# A nanobody against Agrobacterium fabrum thymidine kinase

The target was thymidine kinase from Agrobacterium fabrum: MAKLYFNYSTMNAGKSTMLLQASYNYQERGMRTLIFTAAFDDRAGVGRVASRIGLSSEARTFDENTDLFAEVAALHAQAPVACVFVDEANFLSEHHVWQLANIADRLNIPVMTYGLRTDFQGKLFPASKELLAIADELREIRTICHCGRKATMVARFDSEGKVVTEGAQIEVGGNGKYVSFCRRHWVETFNCS

The starting binder was a nanobody (VHH): QVQLVESGGGLVRTGGSLRLSCAASGSDVDLLQTKWYRQAPGLQREWIATIIAGGLENYASSVEGRFTGSRENEETVYLYLNNLEPEDTAVYYCEVRIFGRGRSYWGQGTQVTVSS

The two are predicted to dock like this:
Amino acid sequence: MAKLYFNYSTMNAGKSTMLLQASYNYQERGMRTLIFTAAFDDRAGVGRVASRIGLSSEARTFDENTDLFAEVAALHAQAPVACVFVDEANFLSEHHVWQLANIADRLNIPVMTYGLRTDFQGKLFPASKELLAIADELREIRTICHCGRKATMVARFDSEGKVVTEGAQIEVGGNGKYVSFCRRHWVETFNCS
Amino acid sequence: QVQLVESGGGLVRTGGSLRLSCAASGSDVDLLQTKWYRQAPGLQREWIATIIAGGLENYASSVEGRFTGSRENEETVYLYLNNLEPEDTAVYYCEVRIFGRGRSYWGQGTQVTVSS
Repeated sequence: MAKLYFNYSTMNAGKSTMLLQASYNYQERGMRTLIFTAAFDDRAGVGRVASRIGLSSEARTFDENTDLFAEVAALHAQAPVACVFVDEANFLSEHHVWQLANIADRLNIPVMTYGLRTDFQGKLFPASKELLAIADELREIRTICHCGRKATMVARFDSEGKVVTEGAQIEVGGNGKYVSFCRRHWVETFNCS
Repeated sequence: QVQLVESGGGLVRTGGSLRLSCAASGSDVDLLQTKWYRQAPGLQREWIATIIAGGLENYASSVEGRFTGSRENEETVYLYLNNLEPEDTAVYYCEVRIFGRGRSYWGQGTQVTVSS
């Protein structure tokens, strides 16, 4: 029985690479994969993902109105889909997460999601909360704090290097600078404001 | 009590290299952020680099590609100055912020002089 996976980390670095390697491994065996990412993500990023792994087609995008189950079902009917990959899964809506569960349950297609668990304020993204609750498998992509302990939190820094403690959970088009820390050091960054 | 000392300055010819050090001492010092500035005689202080624990680095366009920061350990950050030019002559300062502390700390500066 196919499963819904949530591969989560404290920062974006490394996630897309892991997604691409996993997709490439399927494609080397002649198996079709689908890749979805957020529509408000940098469109050059979507094209770069496709170019980096030599795909003949571009990755697909999702937005608030996308029906992920219907799209996958239609594509699967045309030619079998071996795996569905979703990057930037923290930007999904809660209803998208249930659409992905239906892909696993009703189409018997593995669904591999990749995204952030928490934002720079330590709060769950709505989709990440839903994925933590219902995914069949939870896989932490390990990152390391400068102190050698596992990093579990992310801090955001402005262009002058000052820690950002408040602001929108999602910053469209932003180039916010992020560093992963263990919880202890993450808390201590707030004492520097 | 935290004490911050810059060192590693000196006289170097055009095209030469130096390694500056920003070293903090005190109880439970763990550098979060180190900013490097320089001030040439008669000019305003110029930000040139920021080094944050965990690997984030930013450089001013005037030094990008020539200067490289490195967090050596909890208490020490280096700034490697390569391909130095006479225009790089200045007093170099570091300003640090420390995990769990609510203020910045400054050193007294180290002189870099680049001769023709």

The site combined three parts of the target. A helix supplied His185, Glu188 and Thr189, strands supplied Phe157, Lys177, Val179 and Phe181, and loops supplied His146, Glu160, Gly161 and Cys192. All three of the nanobody's binding loops, CDR1, CDR2 and CDR3, reached this surface.

Numbering runs sequentially along each chain rather than by an antibody scheme, so every residue named here up to 116 belongs to the binder, and every higher one to the target. Nothing was measured at the bench, and all structures and outcomes are computed predictions. Each mutant was made from the running best, initially the starting nanobody, and compared with it.

## Around His146

The first edit was Asp30 to Asn in CDR1, where the aspartate hydrogen-bonded to the target's His146 and His185. The mutant scored below the running best. Asn30 kept only the bond to His185. Asparagine is about the size of aspartate but replaces one acceptor oxygen with a donor and has no charge, so a carboxylate was probably the better partner for two histidines.

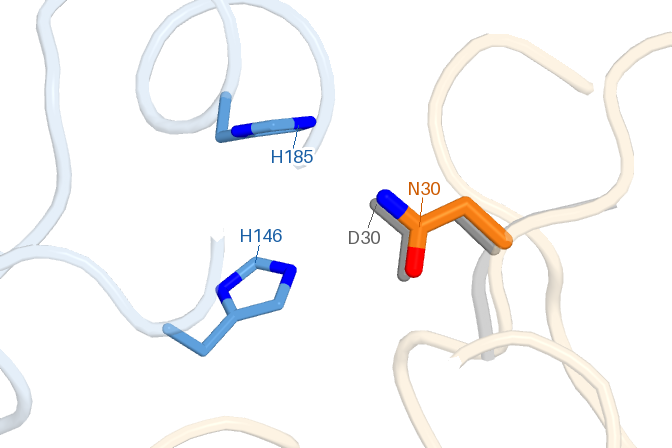
Asp30 to Asn beside the target's His146 and His185, with the old side chain in gray, the new one in orange and target residues in blue. Each close-up shows one of several predicted models, with close polar atoms joined by dashes; only those that persist from model to model count as bonds in the text.

The next mutant paired Ala53 to Tyr in CDR2 with Gly100 to Ser in CDR3. Ala53 rested against His146, while Gly100 made a backbone-to-backbone hydrogen bond with Glu188. Predicted binding was far worse, and the mutant could not be placed reliably on the target. Tyrosine may have been too large for the space, or serine may have disturbed a turn that relied on glycine's flexibility.

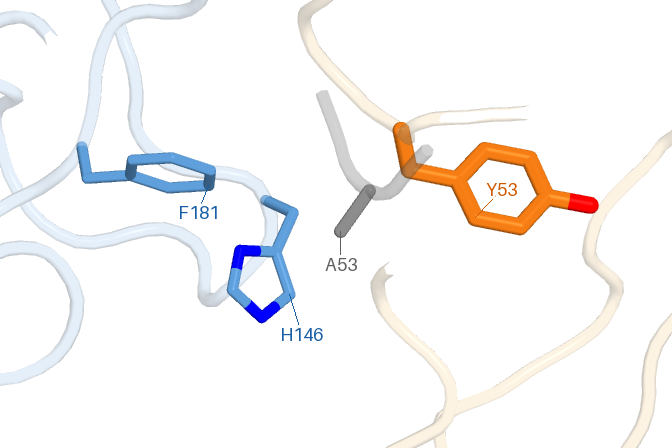
Ala53 to Tyr, overlaid on the earlier design's pose, with the target's His146 and Phe181.

## CDR3 and the target helix

Ile98, which only grazed the target's Cys192, was changed to Val. This mutant scored level with the running best and was not kept. Val98 made the same marginal contact, so the missing methyl group had presumably contributed little.

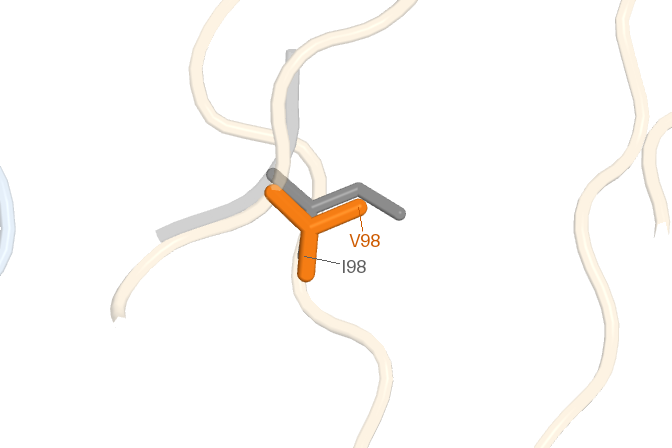
Ile98 to Val, with no target residue near enough to be drawn.

Phe99 to Asn was then combined with Gly100 to Tyr. Beside the glycine's backbone bond to Glu188, the Phe99 ring lay against His146, Phe181, His185, Glu188 and Thr189. The pair scored far below the running best, with no dependable binding pose. A small polar amide would cover little of the ring's surface, and tyrosine could crowd the turn, but the two effects could not be separated.

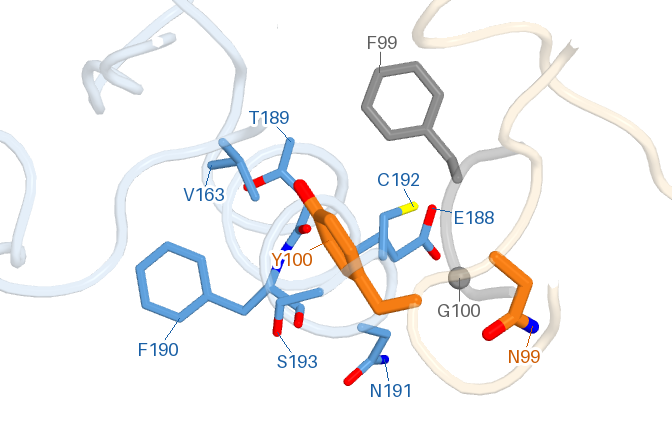
Phe99 to Asn and Gly100 to Tyr, overlaid on the earlier pose, near target residues including Glu188, Thr189 and Cys192.

Another mutant carried Phe99 to Leu alone, replacing the ring that joined His146 and Phe181 to the helix. It was predicted to bind far worse, and no trustworthy pose emerged. Because leucine is also hydrophobic, the likely requirement was more specific: a broad, flat aromatic face to set against the target's histidine and phenylalanine rings.

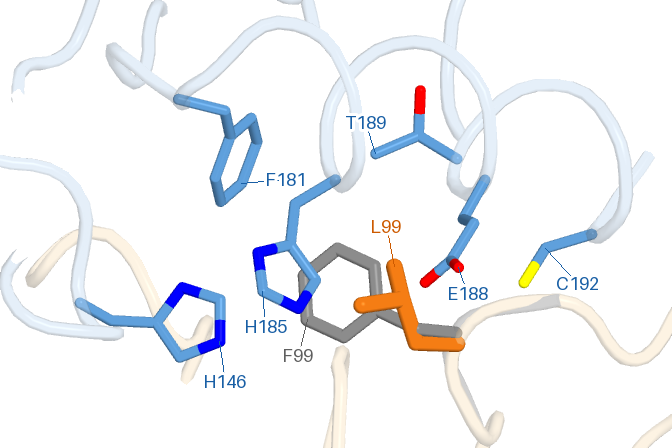
Phe99 to Leu, overlaid on the earlier pose, with the target's His146, Phe181, His185, Glu188, Thr189 and Cys192.

## CDR2 and the target strands

Gly54 in CDR2 lightly brushed the target's His146 and Val179, and the edit was Gly54 to Arg. The mutant fell far below the running best, and its position on the target became uncertain. The glycine's sparse contacts did not explain so large an effect. There may have been no room for a long side chain, or the loop may have needed backbone angles that glycine adopts most easily.

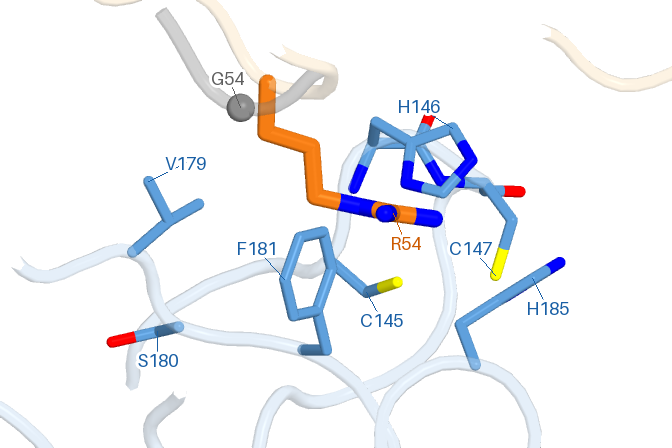
Gly54 to Arg, overlaid on the earlier pose, among target residues including His146, Val179 and Phe181.

Leu56 to Ile altered a side chain lying across the target's Phe157, Lys177 and Val179. Predicted binding was essentially unchanged, and leucine stayed. Ile56 held on to Lys177 and Val179 but lost Phe157, which suggested that this patch accepted some variation in hydrophobic shape.

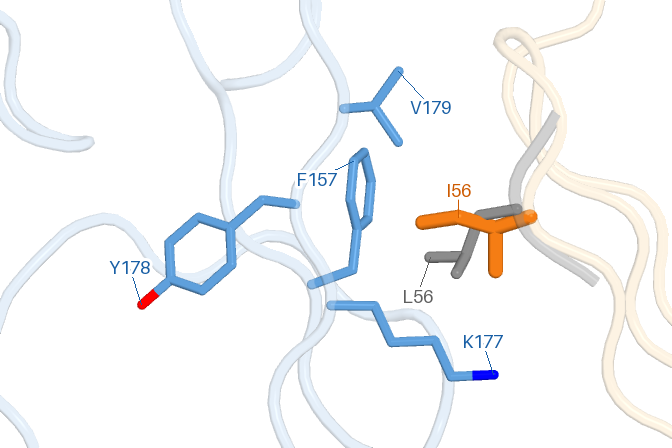
Leu56 to Ile, with the target's Phe157, Lys177, Tyr178 and Val179.

Ala53, with its methyl group against His146, was next changed to Arg. This mutant was predicted to bind worse, and its pose was too uncertain to read contacts from. A long, charged side chain probably fitted poorly in the space beside His146, and limited room there would also be consistent with the earlier tyrosine mutant.

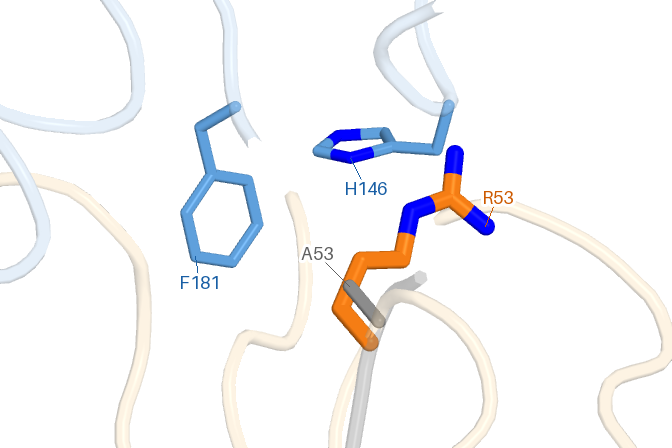
Ala53 to Arg, with the target's His146 and Phe181.

## Cys192 and its surroundings

Two CDR3 edits came together, Arg97 to Leu and Ile98 to Trp. Arg97 hydrogen-bonded to the backbone of the target's Cys192, which Ile98 scarcely reached. The mutant scored below the running best. Leu97 leaned on Cys192 without the hydrogen bond, and Trp98 remained at the fringe of the interface. The large indole thus added almost no contact, though the decline could have come from either edit.

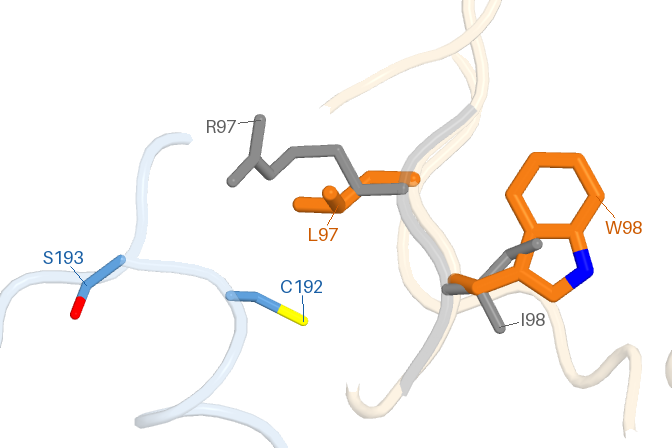
Arg97 to Leu and Ile98 to Trp, with the target's Cys192 and Ser193.

In CDR1, Leu32 nestled among the target's Phe157, Thr189 and Cys192, and it was changed to Ile. Predicted binding got worse. Ile32 retained only a faint touch on Thr189, and the binder's Phe99 lost its own contact with that residue. Lys35 gave up its hydrogen bond to the Glu160 backbone, while Thr50 and Asn58 gained bonds to the backbones of Glu160 and Ser159, respectively. Isoleucine branches closer to the main chain than leucine does, and it probably could not fill the same hollow.

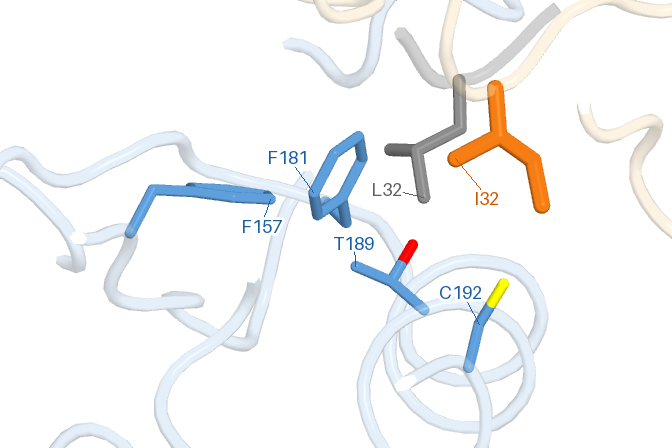
Leu32 to Ile, with the target's Phe157, Phe181, Thr189 and Cys192.

Gln33 to Ser was paired with Arg97 to Ser. Both original residues hydrogen-bonded to the target backbone, Gln33 at Gly161 and Arg97 at Cys192. The mutant scored above the running best and replaced it, so both serines were carried forward.

Ser33 only skimmed Gly161, and Ser97 had no consistent contact with the target. The contacts therefore did not explain the gain, and neither edit could be credited alone. One possibility is that the two long, flexible side chains had cost more to accommodate than their hydrogen bonds returned.

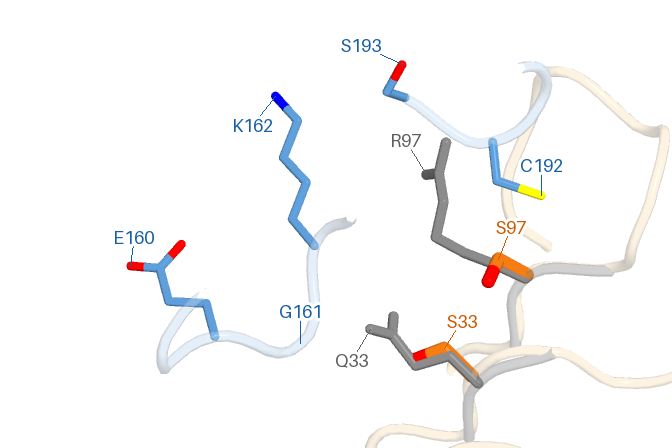
Gln33 to Ser and Arg97 to Ser, with the target's Glu160, Gly161, Lys162, Cys192 and Ser193.

## From the Glu160 loop across to the helix

On this new background, Asn58 to Leu replaced a CDR2 residue that hydrogen-bonded to the target's Lys177. The mutant was predicted to bind better and became the running best.

Leu58 lay against both Glu160 and Lys177. The binder's Trp47 also came into contact with Glu160, and Thr50 with Gly161, although Gly100 lost its backbone bond to Glu188. Lysine and glutamate are charged only at their tips, and their hydrocarbon stems can support a nonpolar neighbor. Packing on those stems and along the adjoining loop was probably worth more than the hydrogen bonds given up.

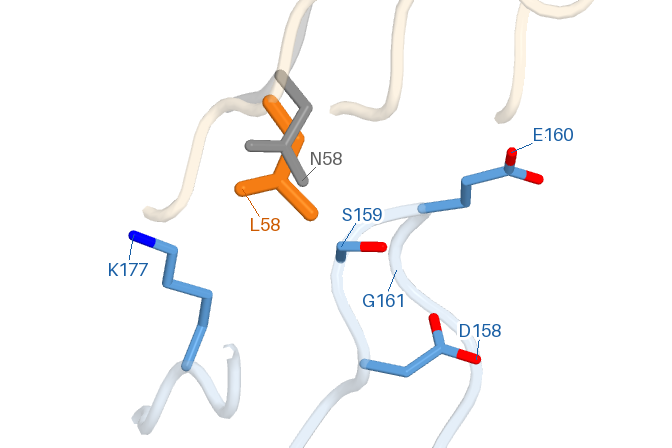
Asn58 to Leu, with the target's Asp158, Ser159, Glu160, Gly161 and Lys177.

Asp30 to Tyr was then made together with Ser97 to Asn. In the running best, Asp30 hydrogen-bonded to His146, and Ser97 by now rested on Cys192. This mutant scored lower. Tyr30 still bonded to His146 and also packed against His146 and His185, while Asn97 stayed on Cys192, so the contacts offered no clear reason. Loss of the negative charge at position 30 would fit the earlier Asp30 to Asn result, but the edit at 97 may also have mattered.

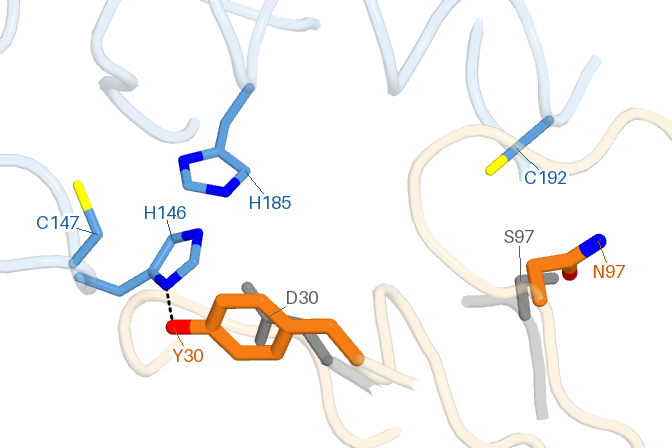
Asp30 to Tyr and Ser97 to Asn, with the target's His146, Cys147, His185 and Cys192.

The following mutant combined Leu58 to Gln with Arg101 to Ile. Leu58 sat on Glu160 and Lys177, whereas Arg101 in CDR3 made only glancing contact with Asn191 and Cys192. Far worse binding was predicted, and no convincing pose was found. A polar amide at 58 may have undone the leucine's packing, in keeping with the advantage of leucine over asparagine, although the loss of Arg101 could have contributed.

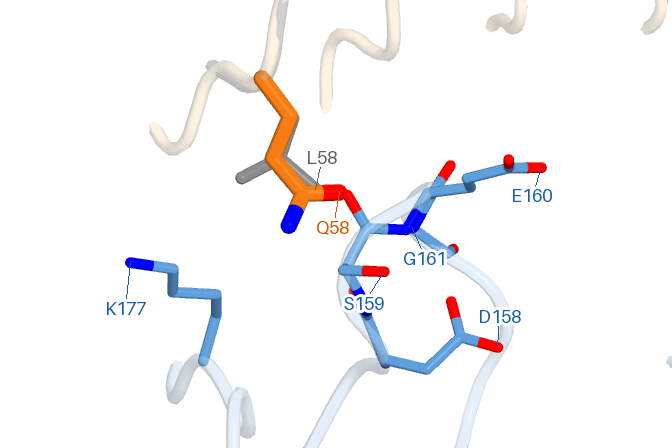
Leu58 to Gln, overlaid on the earlier pose, with the target's Asp158 to Gly161 loop and Lys177.

Ser97 to Asp and Phe99 to Arg placed charges where serine had touched Cys192 and the ring had spanned His146, Phe181 and the helix. The mutant scored far below the running best. Asp97 made no lasting contact. Arg99 hydrogen-bonded to His146 and Thr189 and packed against His146, His185 and Glu188, but it missed Phe181, and the binder's Asp30 lost its bond to His146. As with the other replacements of Phe99, losing the aromatic ring was a likely cause, though Asp97 may have shared in the effect.

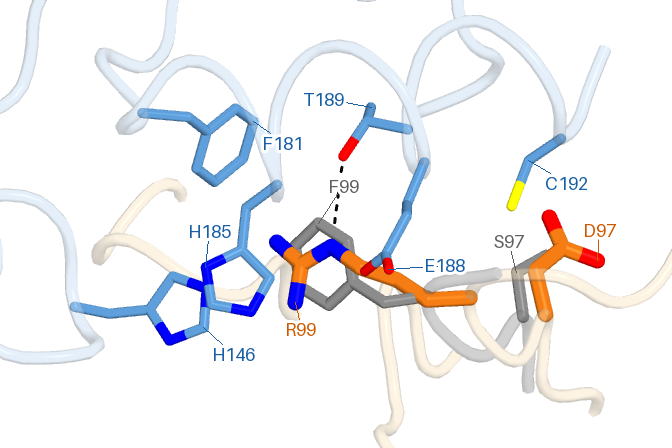
Phe99 to Arg and Ser97 to Asp, with the target's His146, Phe181, His185, Glu188, Thr189 and Cys192.

Leu32 to Phe and Ala53 to Val enlarged two nonpolar residues, the first lying on Phe157, Thr189 and Cys192 and the second on His146. The mutant scored about the same as the running best and was not adopted. Phe32 kept the leucine's partners and added Val163 and Phe181, while Val53 touched Phe181 as well as His146. Ser97 gained a hydrogen bond to the Cys192 backbone, but the binder's Ile52 lost contact with Gly161. Both positions apparently tolerated modest nonpolar growth, at least together, without a net benefit from the extra contacts.

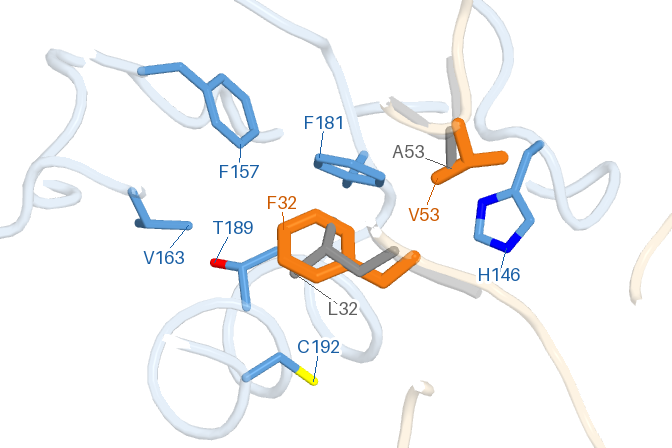
Leu32 to Phe and Ala53 to Val, with the target's His146, Phe157, Val163, Phe181, Thr189 and Cys192.

## The interface as a whole

The best design overall carried Gln33 to Ser, Asn58 to Leu and Arg97 to Ser: QVQLVESGGGLVRTGGSLRLSCAASGSDVDLLSTKWYRQAPGLQREWIATIIAGGLELYASSVEGRFTGSRENEETVYLYLNNLEPEDTAVYYCEVSIFGRGRSYWGQGTQVTVSS

It scored far above the starting nanobody, although its modelled interface was only moderately certain.

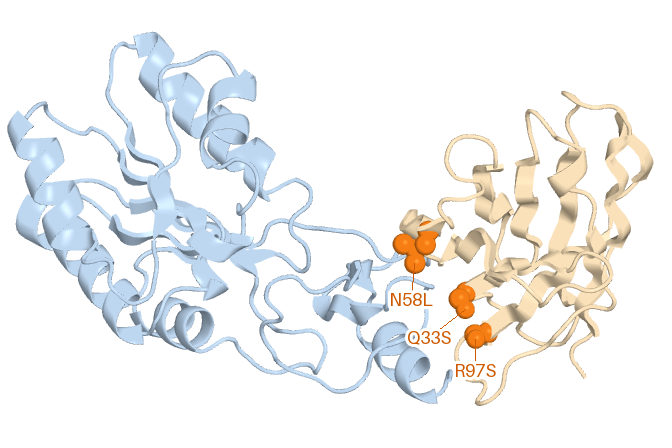
The whole final complex, with the target in pale blue, the binder in pale orange and the side chains that differ from the start as orange spheres.

The predictions favored a largely hydrophobic binder surface, anchored by the aromatic ring of Phe99 against the target's His146, Phe181 and helix. Position 32 needed a nonpolar side chain that reached Phe157, Thr189 and Cys192, as leucine and phenylalanine did. In CDR2, Ile52 covered Phe157 and Gly161, leucine or isoleucine at 56 covered Lys177 and Val179, and leucine was preferred at 58, against Glu160 and Lys177. The binder's Trp47 and Thr50 completed the contact with the Glu160 loop.

Among the polar and small residues, the predictions favored aspartate at 30 facing His146, serines at 33 and 97 as a pair, a small nonpolar side chain at 53, and glycine at 54. Gly100 was changed only alongside other edits, so keeping it was the cautious choice. They argued against replacing the ring at 99, putting long or bulky side chains at 53 or 54, using isoleucine at 32, and returning to a polar amide at 58.